Side-chain changes in a minibinder against a bacterial luciferase domain-containing protein

The binder covered a patch of histidine-rich strands and neighbouring loops on a bacterial luciferase domain-containing protein. One loop carried a pair of arginines, and another presented proline, valine and phenylalanine. The binder, 84 residues long, met this surface with its third and fourth helices.

Target sequence: MPDTLSPSQQITQAVTSWPGVEAGPGRRGEFAFTVSGREIGHLHGDHAAHFAFPKDVAASLKDEGRVVDHPVFPGKVGPAARRIADEQDIRAVIELMRLNYERVVARHGVPEAA

Starting binder: SDEVMERFRRYLQRYLNGEMSAAELYRRVAALRSKDEVVRLLMEAARAIAKNASLTEDEKASNIQEAAGYLRAHMREVRRRRAQ

Backbone model:
Amino acid sequence: MPDTLSPSQQITQAVTSWPGVEAGPGRRGEFAFTVSGREIGHLHGDHAAHFAFPKDVAASLKDEGRVVDHPVFPGKVGPAARRIADEQDIRAVIELMRLNYERVVARHGVPEAA
Amino acid sequence: SDEVMERFRRYLQRYLNGEMSAAELYRRVAALRSKDEVVRLLMEAARAIAKNASLTEDEKASNIQEAAGYLRAHMREVRRRRAQ
């Protein structure tokens, strides 16, 4: 009887452990993470994570193969996506959420701790 | 313009409801024309998603659902501006 967390559960557990992060379903079928009212990324089931990054960050991440174009915005630099197939992808998604979390926190501070 | 946005919305919804294949979605959206830049970009995305051989059917549905969400948000904004 395996008690293995799903990819989305593992990502949620890690990301919601960060001060000020809120998580919940959106209007488009996504499950989104926010801090200070700003989205740091979102999940579609267990198979994809989507992000918006500053253009220079997104370009570097795409050059390194860590993300690809967002399927709704092909050719746009800032929107980005990562498919989730294995444990390495789960860790990569958490790291990508962390990049946006740190950027938002650096500009706006951490909301009062829960 | 409103008529085309509403027809596009209905095609996306019928696809998401399982009432239309990805191939049919592609064909129907390819026949639409809009002067609205946001609508044109979303129509291009929907066509690209529908024909993407690297995506599973579940992945196509998830991406179309997201595109439909952006369309709904845009339609709300257009209606808000016209109500002023």
């Amino acid at each position: 009887m395996p008690d293995t967390l799903s990819p989305s559960q593992q990502i949620t557990q890690a990301v919601t452990s960060w001060p000020g992060v809120e998580a919940g379903p959106g209007r488009r079928g996504e499950f989104a993470f926010t801090v200070s009212g700003r989205e740091i990324g979102h999940l579609h089931g267990d198979h994809a994570a989507h992000f918006a990054f500053p253009k220079d960050v997104a370009a570097s991440l795409k050059d390194e193969g860590r993300v690809v174009d967002h399927p709704v915005f092909p050719g746009k630099v800032g929107p980005a996506a990562r498919r989730i197939a294995d444990e390495q992808d789960i860790r990569a998604v958490i790291e990508l959420m962390r990049l946006n979390y740190e950027r938002v926190v650096a500009r706006h501070g951490v909301p009062e701790a829960a | 313009s409103d008529e085309v946005m509403e027809r596009f919305r209905r095609y996306l919804q019928r696809y998401l409801n399982g009432e239309m294949s990805a191939a049919e979605l592609y064909r129907r959206v390819a026949a639409l024309r809009s002067k609205d830049e946001v609508v044109r970009l979303l129509m291009e995305a929907a066509r690209a998603i529908a024909k993407n051989a690297s995506l599973t059917e579940d992945e196509k549905a998830s991406n179309i659902q997201e595109a439909a969400g952006y369309l709904r948000a845009h339609m709300r904004e257009v209606r808000r501006r016209r109500a002023q």

All structures and outcomes here were computed, and no affinity was measured. Each mutant was built on the best design so far, the incumbent, and compared with it.

Glu44→Lys was predicted to be harmless. Neither side chain at this helix 3 position kept a steady contact with the target, which may be why reversing the charge mattered so little. The starting design remained the incumbent.

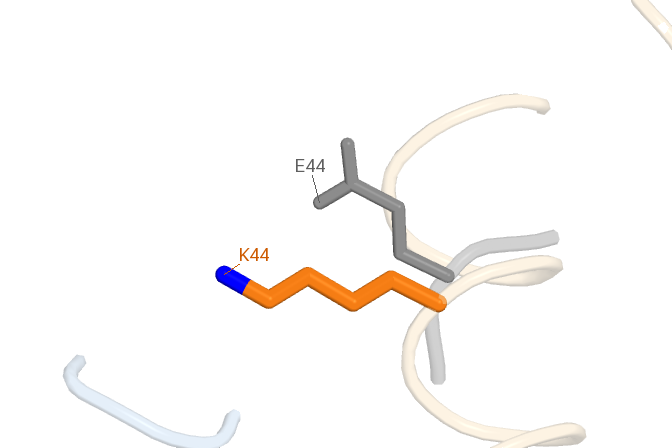
Glu44→Lys, with the old side chain gray and the new one orange; target residues, blue in the close-ups, are too distant to appear here. These views use one predicted model apiece and draw its polar contacts as dashes; the discussion ignores those that don't recur across predictions.

Leu42→Val, also in helix 3, was expected to hurt and was dropped. Leucine had only grazed the target's Val72, yet the mutant could not be placed reliably on the target. So slight a contact explained little, though valine's lower tendency to form helices may have contributed.

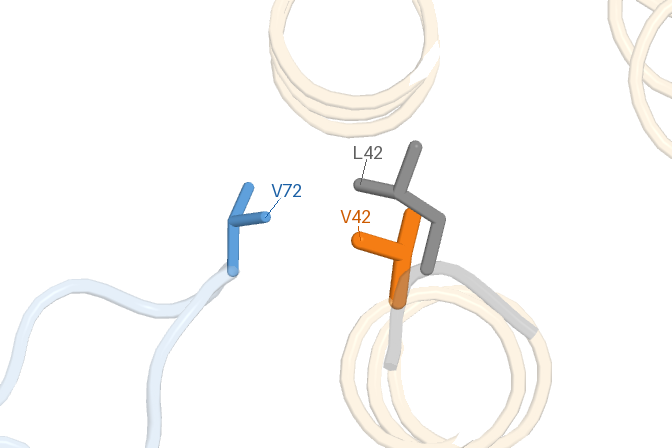
Leu42→Val beside the target's Val72.

The Glu66→Asn mutant was predicted to bind worse. From helix 4, the glutamate had hydrogen-bonded to the target's His42, His44 and His50 and rested against His44 and Val72. Asparagine, shorter and uncharged, probably could not maintain that network, and no dependable complex emerged.

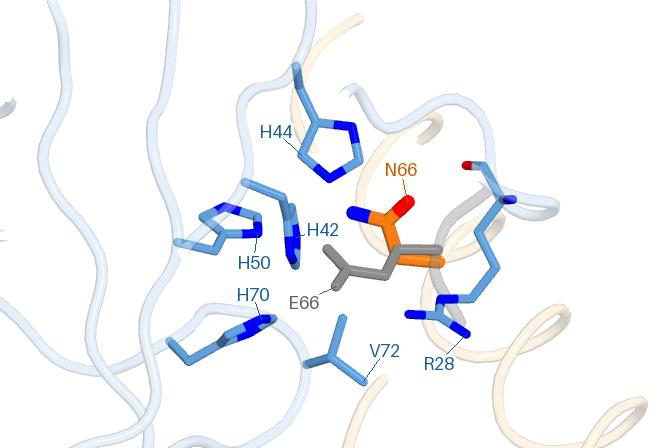
Glu66→Asn overlaid on the incumbent's pose, near target residues including His42, His44 and His50.

Arg72→Glu was expected to leave affinity about the same and was not kept. This helix 4 arginine had hydrogen-bonded to the backbone of the target's Arg27, whereas glutamate found no lasting partner. The bond appeared dispensable in this design.

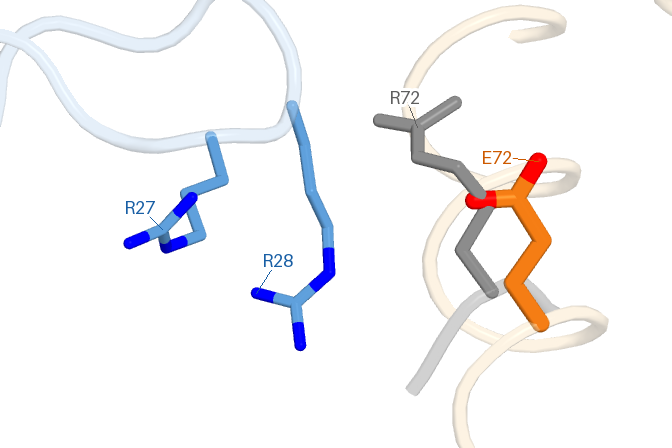
Arg72→Glu with the target's Arg27 and Arg28.

Glu66→Leu was predicted to be harmful, and the mutant's placement was uncertain. Leucine might have suited the target's Val72, but its side chain cannot hydrogen-bond to histidines. The site seemed to need more than hydrophobic bulk, and Glu66 stayed.

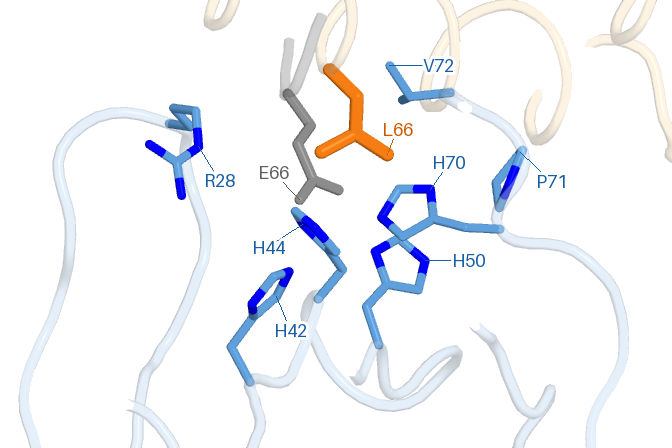
Glu66→Leu overlaid on the incumbent's pose, near target residues including His42, His44, His50 and Val72.

With Ala45→Ser in helix 3, the design was predicted to bind about as well as before. Serine preserved alanine's contact with the target's Val72 and added a hydrogen bond to its backbone. The cost of stripping water from the hydroxyl may have cancelled that gain. The incumbent kept alanine.

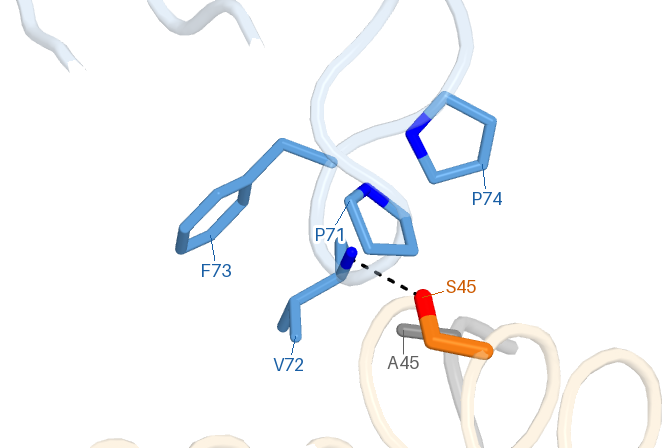
Ala45→Ser beside the target loop from Pro71 to Pro74.

Glu44→Lys + Ala73→Glu was expected to enhance affinity, and this mutant became the incumbent. Position 44 still had no steady partner. In helix 4, however, Glu73 formed salt bridges with the target's Arg27 and Arg28, where alanine had made no lasting contact. Since Lys44 alone had been neutral, the new charge pairing was the likely source of the gain.

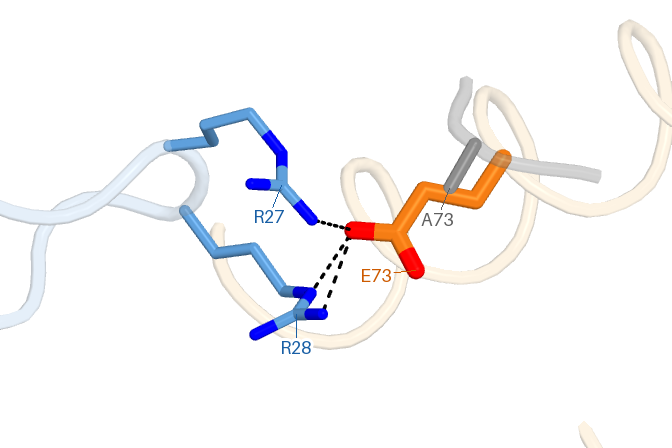
Ala73→Glu with the target's Arg27 and Arg28.

Tyr70→Thr was expected to reduce affinity sharply and was discarded. In the incumbent, this helix 4 tyrosine lay against the target's Arg28, Val72 and Phe73, spanning both loops. Threonine was probably too small to replace the ring, and the mutant had no convincing bound arrangement.

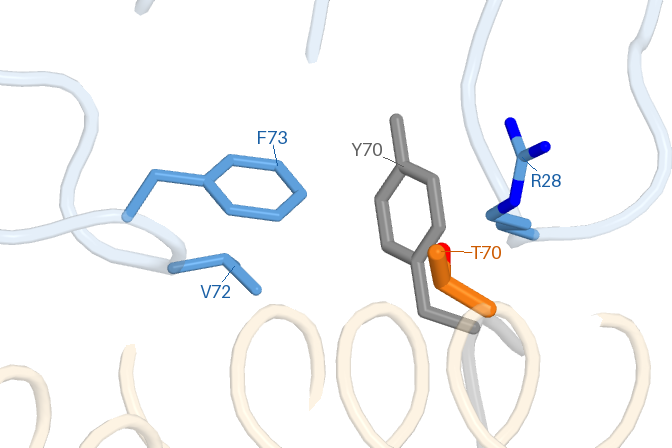
Tyr70→Thr overlaid on the incumbent's pose, with the target's Arg28, Val72 and Phe73.

The Glu59→Arg + Glu73→Asp mutant was predicted to bind far worse. Glu59, in helix 4, had touched the target's His47 and formed a salt bridge with Arg83, while Glu73 had paired with the target's Arg27 and Arg28. The new arginine could have repelled Arg83, and the shorter aspartate could have fallen short of its partners. With no reliable complex and neither change tested alone, the blame could not be divided. Both glutamates stayed.

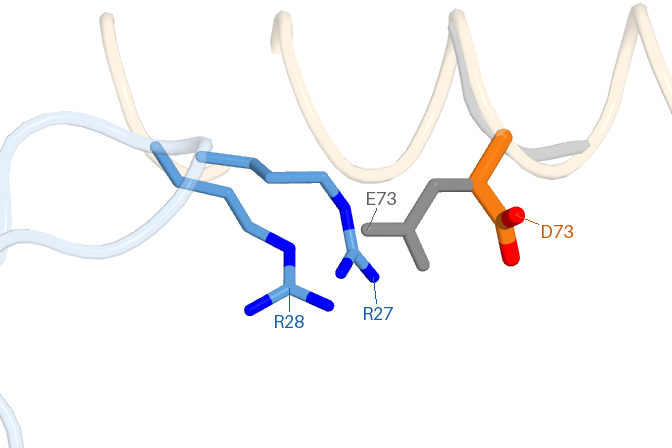
Glu73→Asp overlaid on the incumbent's pose, with the target's Arg27 and Arg28.

Arg76→Glu was predicted to be very helpful and was carried forward. This helix 4 arginine had no steady contact in the incumbent, although in the starting design it had sat near the target's like-charged Arg27. Glutamate formed a salt bridge with that residue. The attraction apparently outweighed any repulsion from the binder's Arg72, which now lay close to Arg27 too.

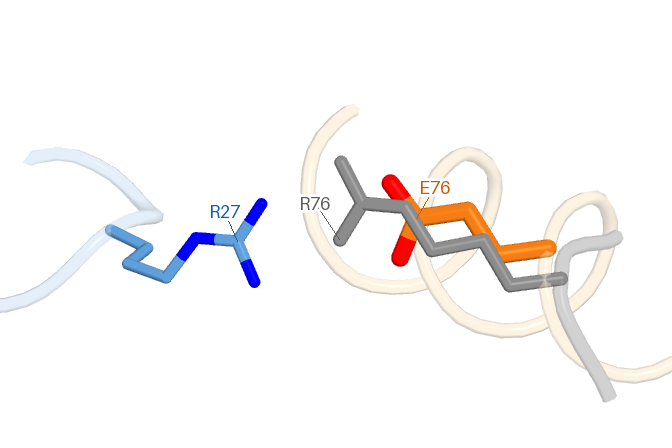
Arg76→Glu with the target's Arg27.

Glu66→Asn, repeated on this new incumbent, was expected to hurt badly. Here the glutamate had hydrogen-bonded to the target's His42, His44, His50 and His70 and pressed against Arg28, His44 and Val72. Asparagine again left the binder without a trustworthy placement, suggesting that the added salt bridges could not substitute for this network.

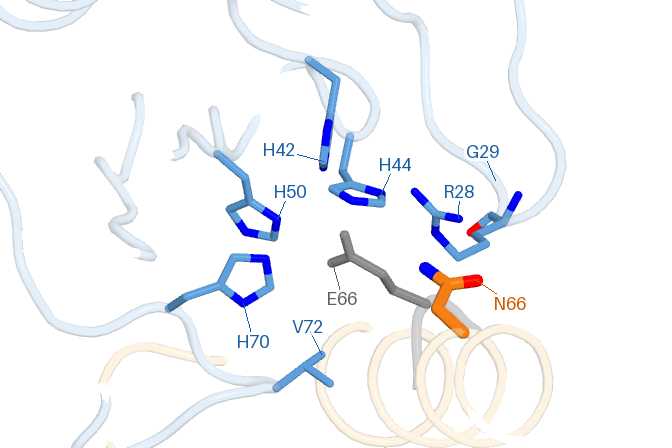
Glu66→Asn overlaid on the incumbent's pose, near target residues including His42, His44, His50 and His70.

The Ala45→Gly mutant was predicted to bind far better and became the incumbent. Alanine had rested on the target's Val72, while glycine only brushed Pro71, Val72 and Pro74. Its neighbours gained contacts, though: the binder's Leu41, Leu42 and Lys44 now met the target's Lys76, Phe73 and Pro74, respectively. Meanwhile, the binder's Ser62 lost its contact with the target's His44 and its hydrogen bond to His47. Removing the methyl group probably let helix 3 settle closer to the loop, which serine would not have allowed.

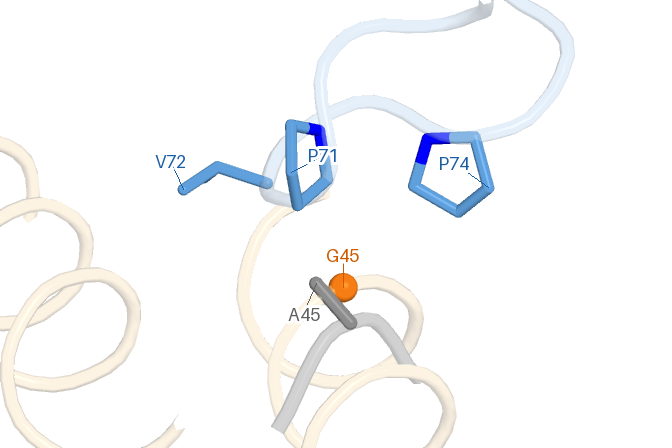
Ala45→Gly with the target's Pro71, Val72 and Pro74.

Tyr70→Trp was predicted to be harmless but offered no advantage, so tyrosine stayed. Both rings lay against the target's Arg28 and Phe73. Taken with the threonine mutant, this suggested that a broad aromatic surface mattered more than the particular ring.

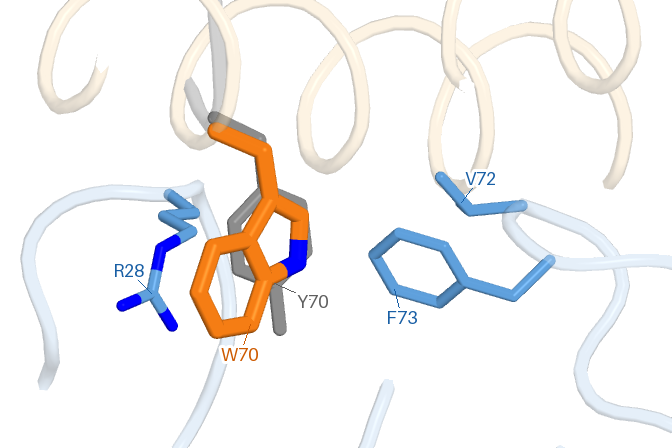
Tyr70→Trp with the target's Arg28, Val72 and Phe73.

Arg72→Trp was expected to reduce affinity greatly and was set aside. Arginine had hydrogen-bonded to the backbone of the target's Arg27 despite their like charges, and tryptophan held no steady contact. The binder's Glu76 also lost its salt bridge to Arg27, while Lys44 and Glu66 lost their contacts with the target's Pro74 and Val72, respectively. Because glutamate had been tolerated here earlier, wider disruption by the bulky ring seemed a likelier cause than the missing hydrogen bond alone.

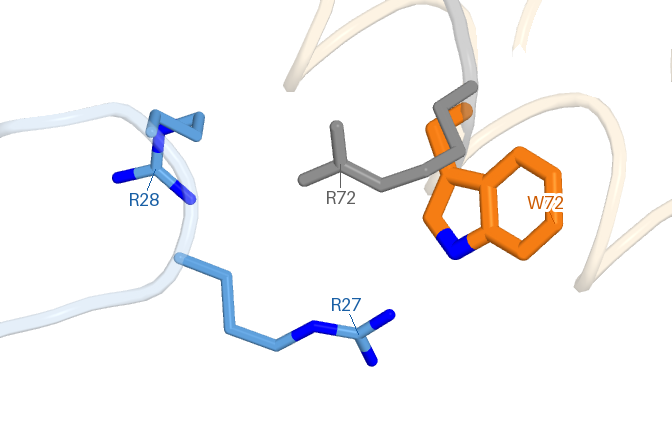
Arg72→Trp with the target's Arg27 and Arg28.

Glu66→Asp was predicted to be very harmful and was not kept. Aspartate still touched the target's His44 and Val72 and formed a salt bridge with Arg28, which also gained a hydrogen bond from the binder's Tyr70. But the hydrogen bonds to the target's His42, His44 and His50 disappeared. One methylene shorter, the side chain apparently could not deliver the same charge to the histidines.

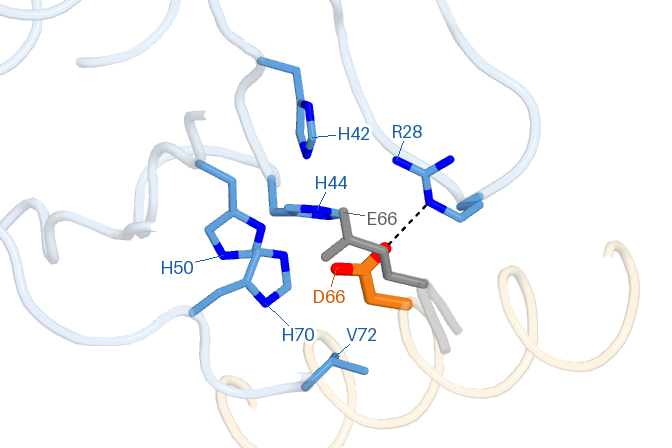
Glu66→Asp near target residues including Arg28, His42, His44 and His50.

With Leu42→Phe, the design was predicted to bind much worse, so leucine stayed. In the incumbent it leaned on the target's Phe73, whereas phenylalanine made no lasting contact. Since smaller valine had also fared poorly, leucine's particular shape probably suited this position.

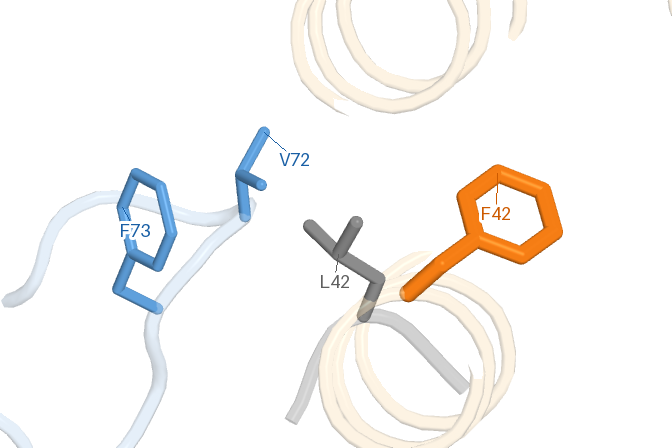
Leu42→Phe with the target's Val72 and Phe73.

The best design overall carried Glu44→Lys + Ala45→Gly + Ala73→Glu + Arg76→Glu. It was predicted to bind far better than the start, and its interface was modelled with confidence.

Final binder: SDEVMERFRRYLQRYLNGEMSAAELYRRVAALRSKDEVVRLLMKGARAIAKNASLTEDEKASNIQEAAGYLREHMEEVRRRRAQ

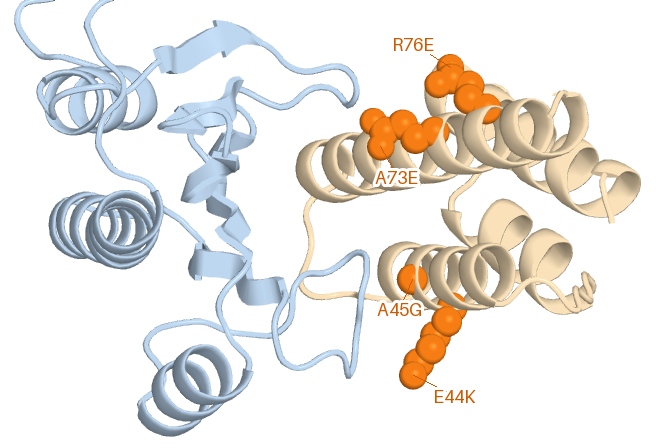
The whole final complex, with the target pale blue, the binder pale orange and the side chains that differ from the start as orange spheres.

For this target, the predictions favored a binder with glutamate at position 66, long enough to hydrogen-bond to the histidine cluster, and a large aromatic residue at 70 against the target's Arg28 and Phe73. They also favored glutamates at binder positions 73 and 76, facing the arginine loop. The binder's Glu59 paired similarly with the target's Arg83, though its contribution was never isolated. Along helix 3, the preference was for glycine at 45 and leucine at 42, beside the target's hydrophobic loop, while Lys44 showed no benefit on its own.

The changes to avoid, by the same predictions, were shorter or nonpolar side chains at binder position 66, a small one at 70, tryptophan at 72, valine or phenylalanine at 42, and Arg59 combined with Asp73.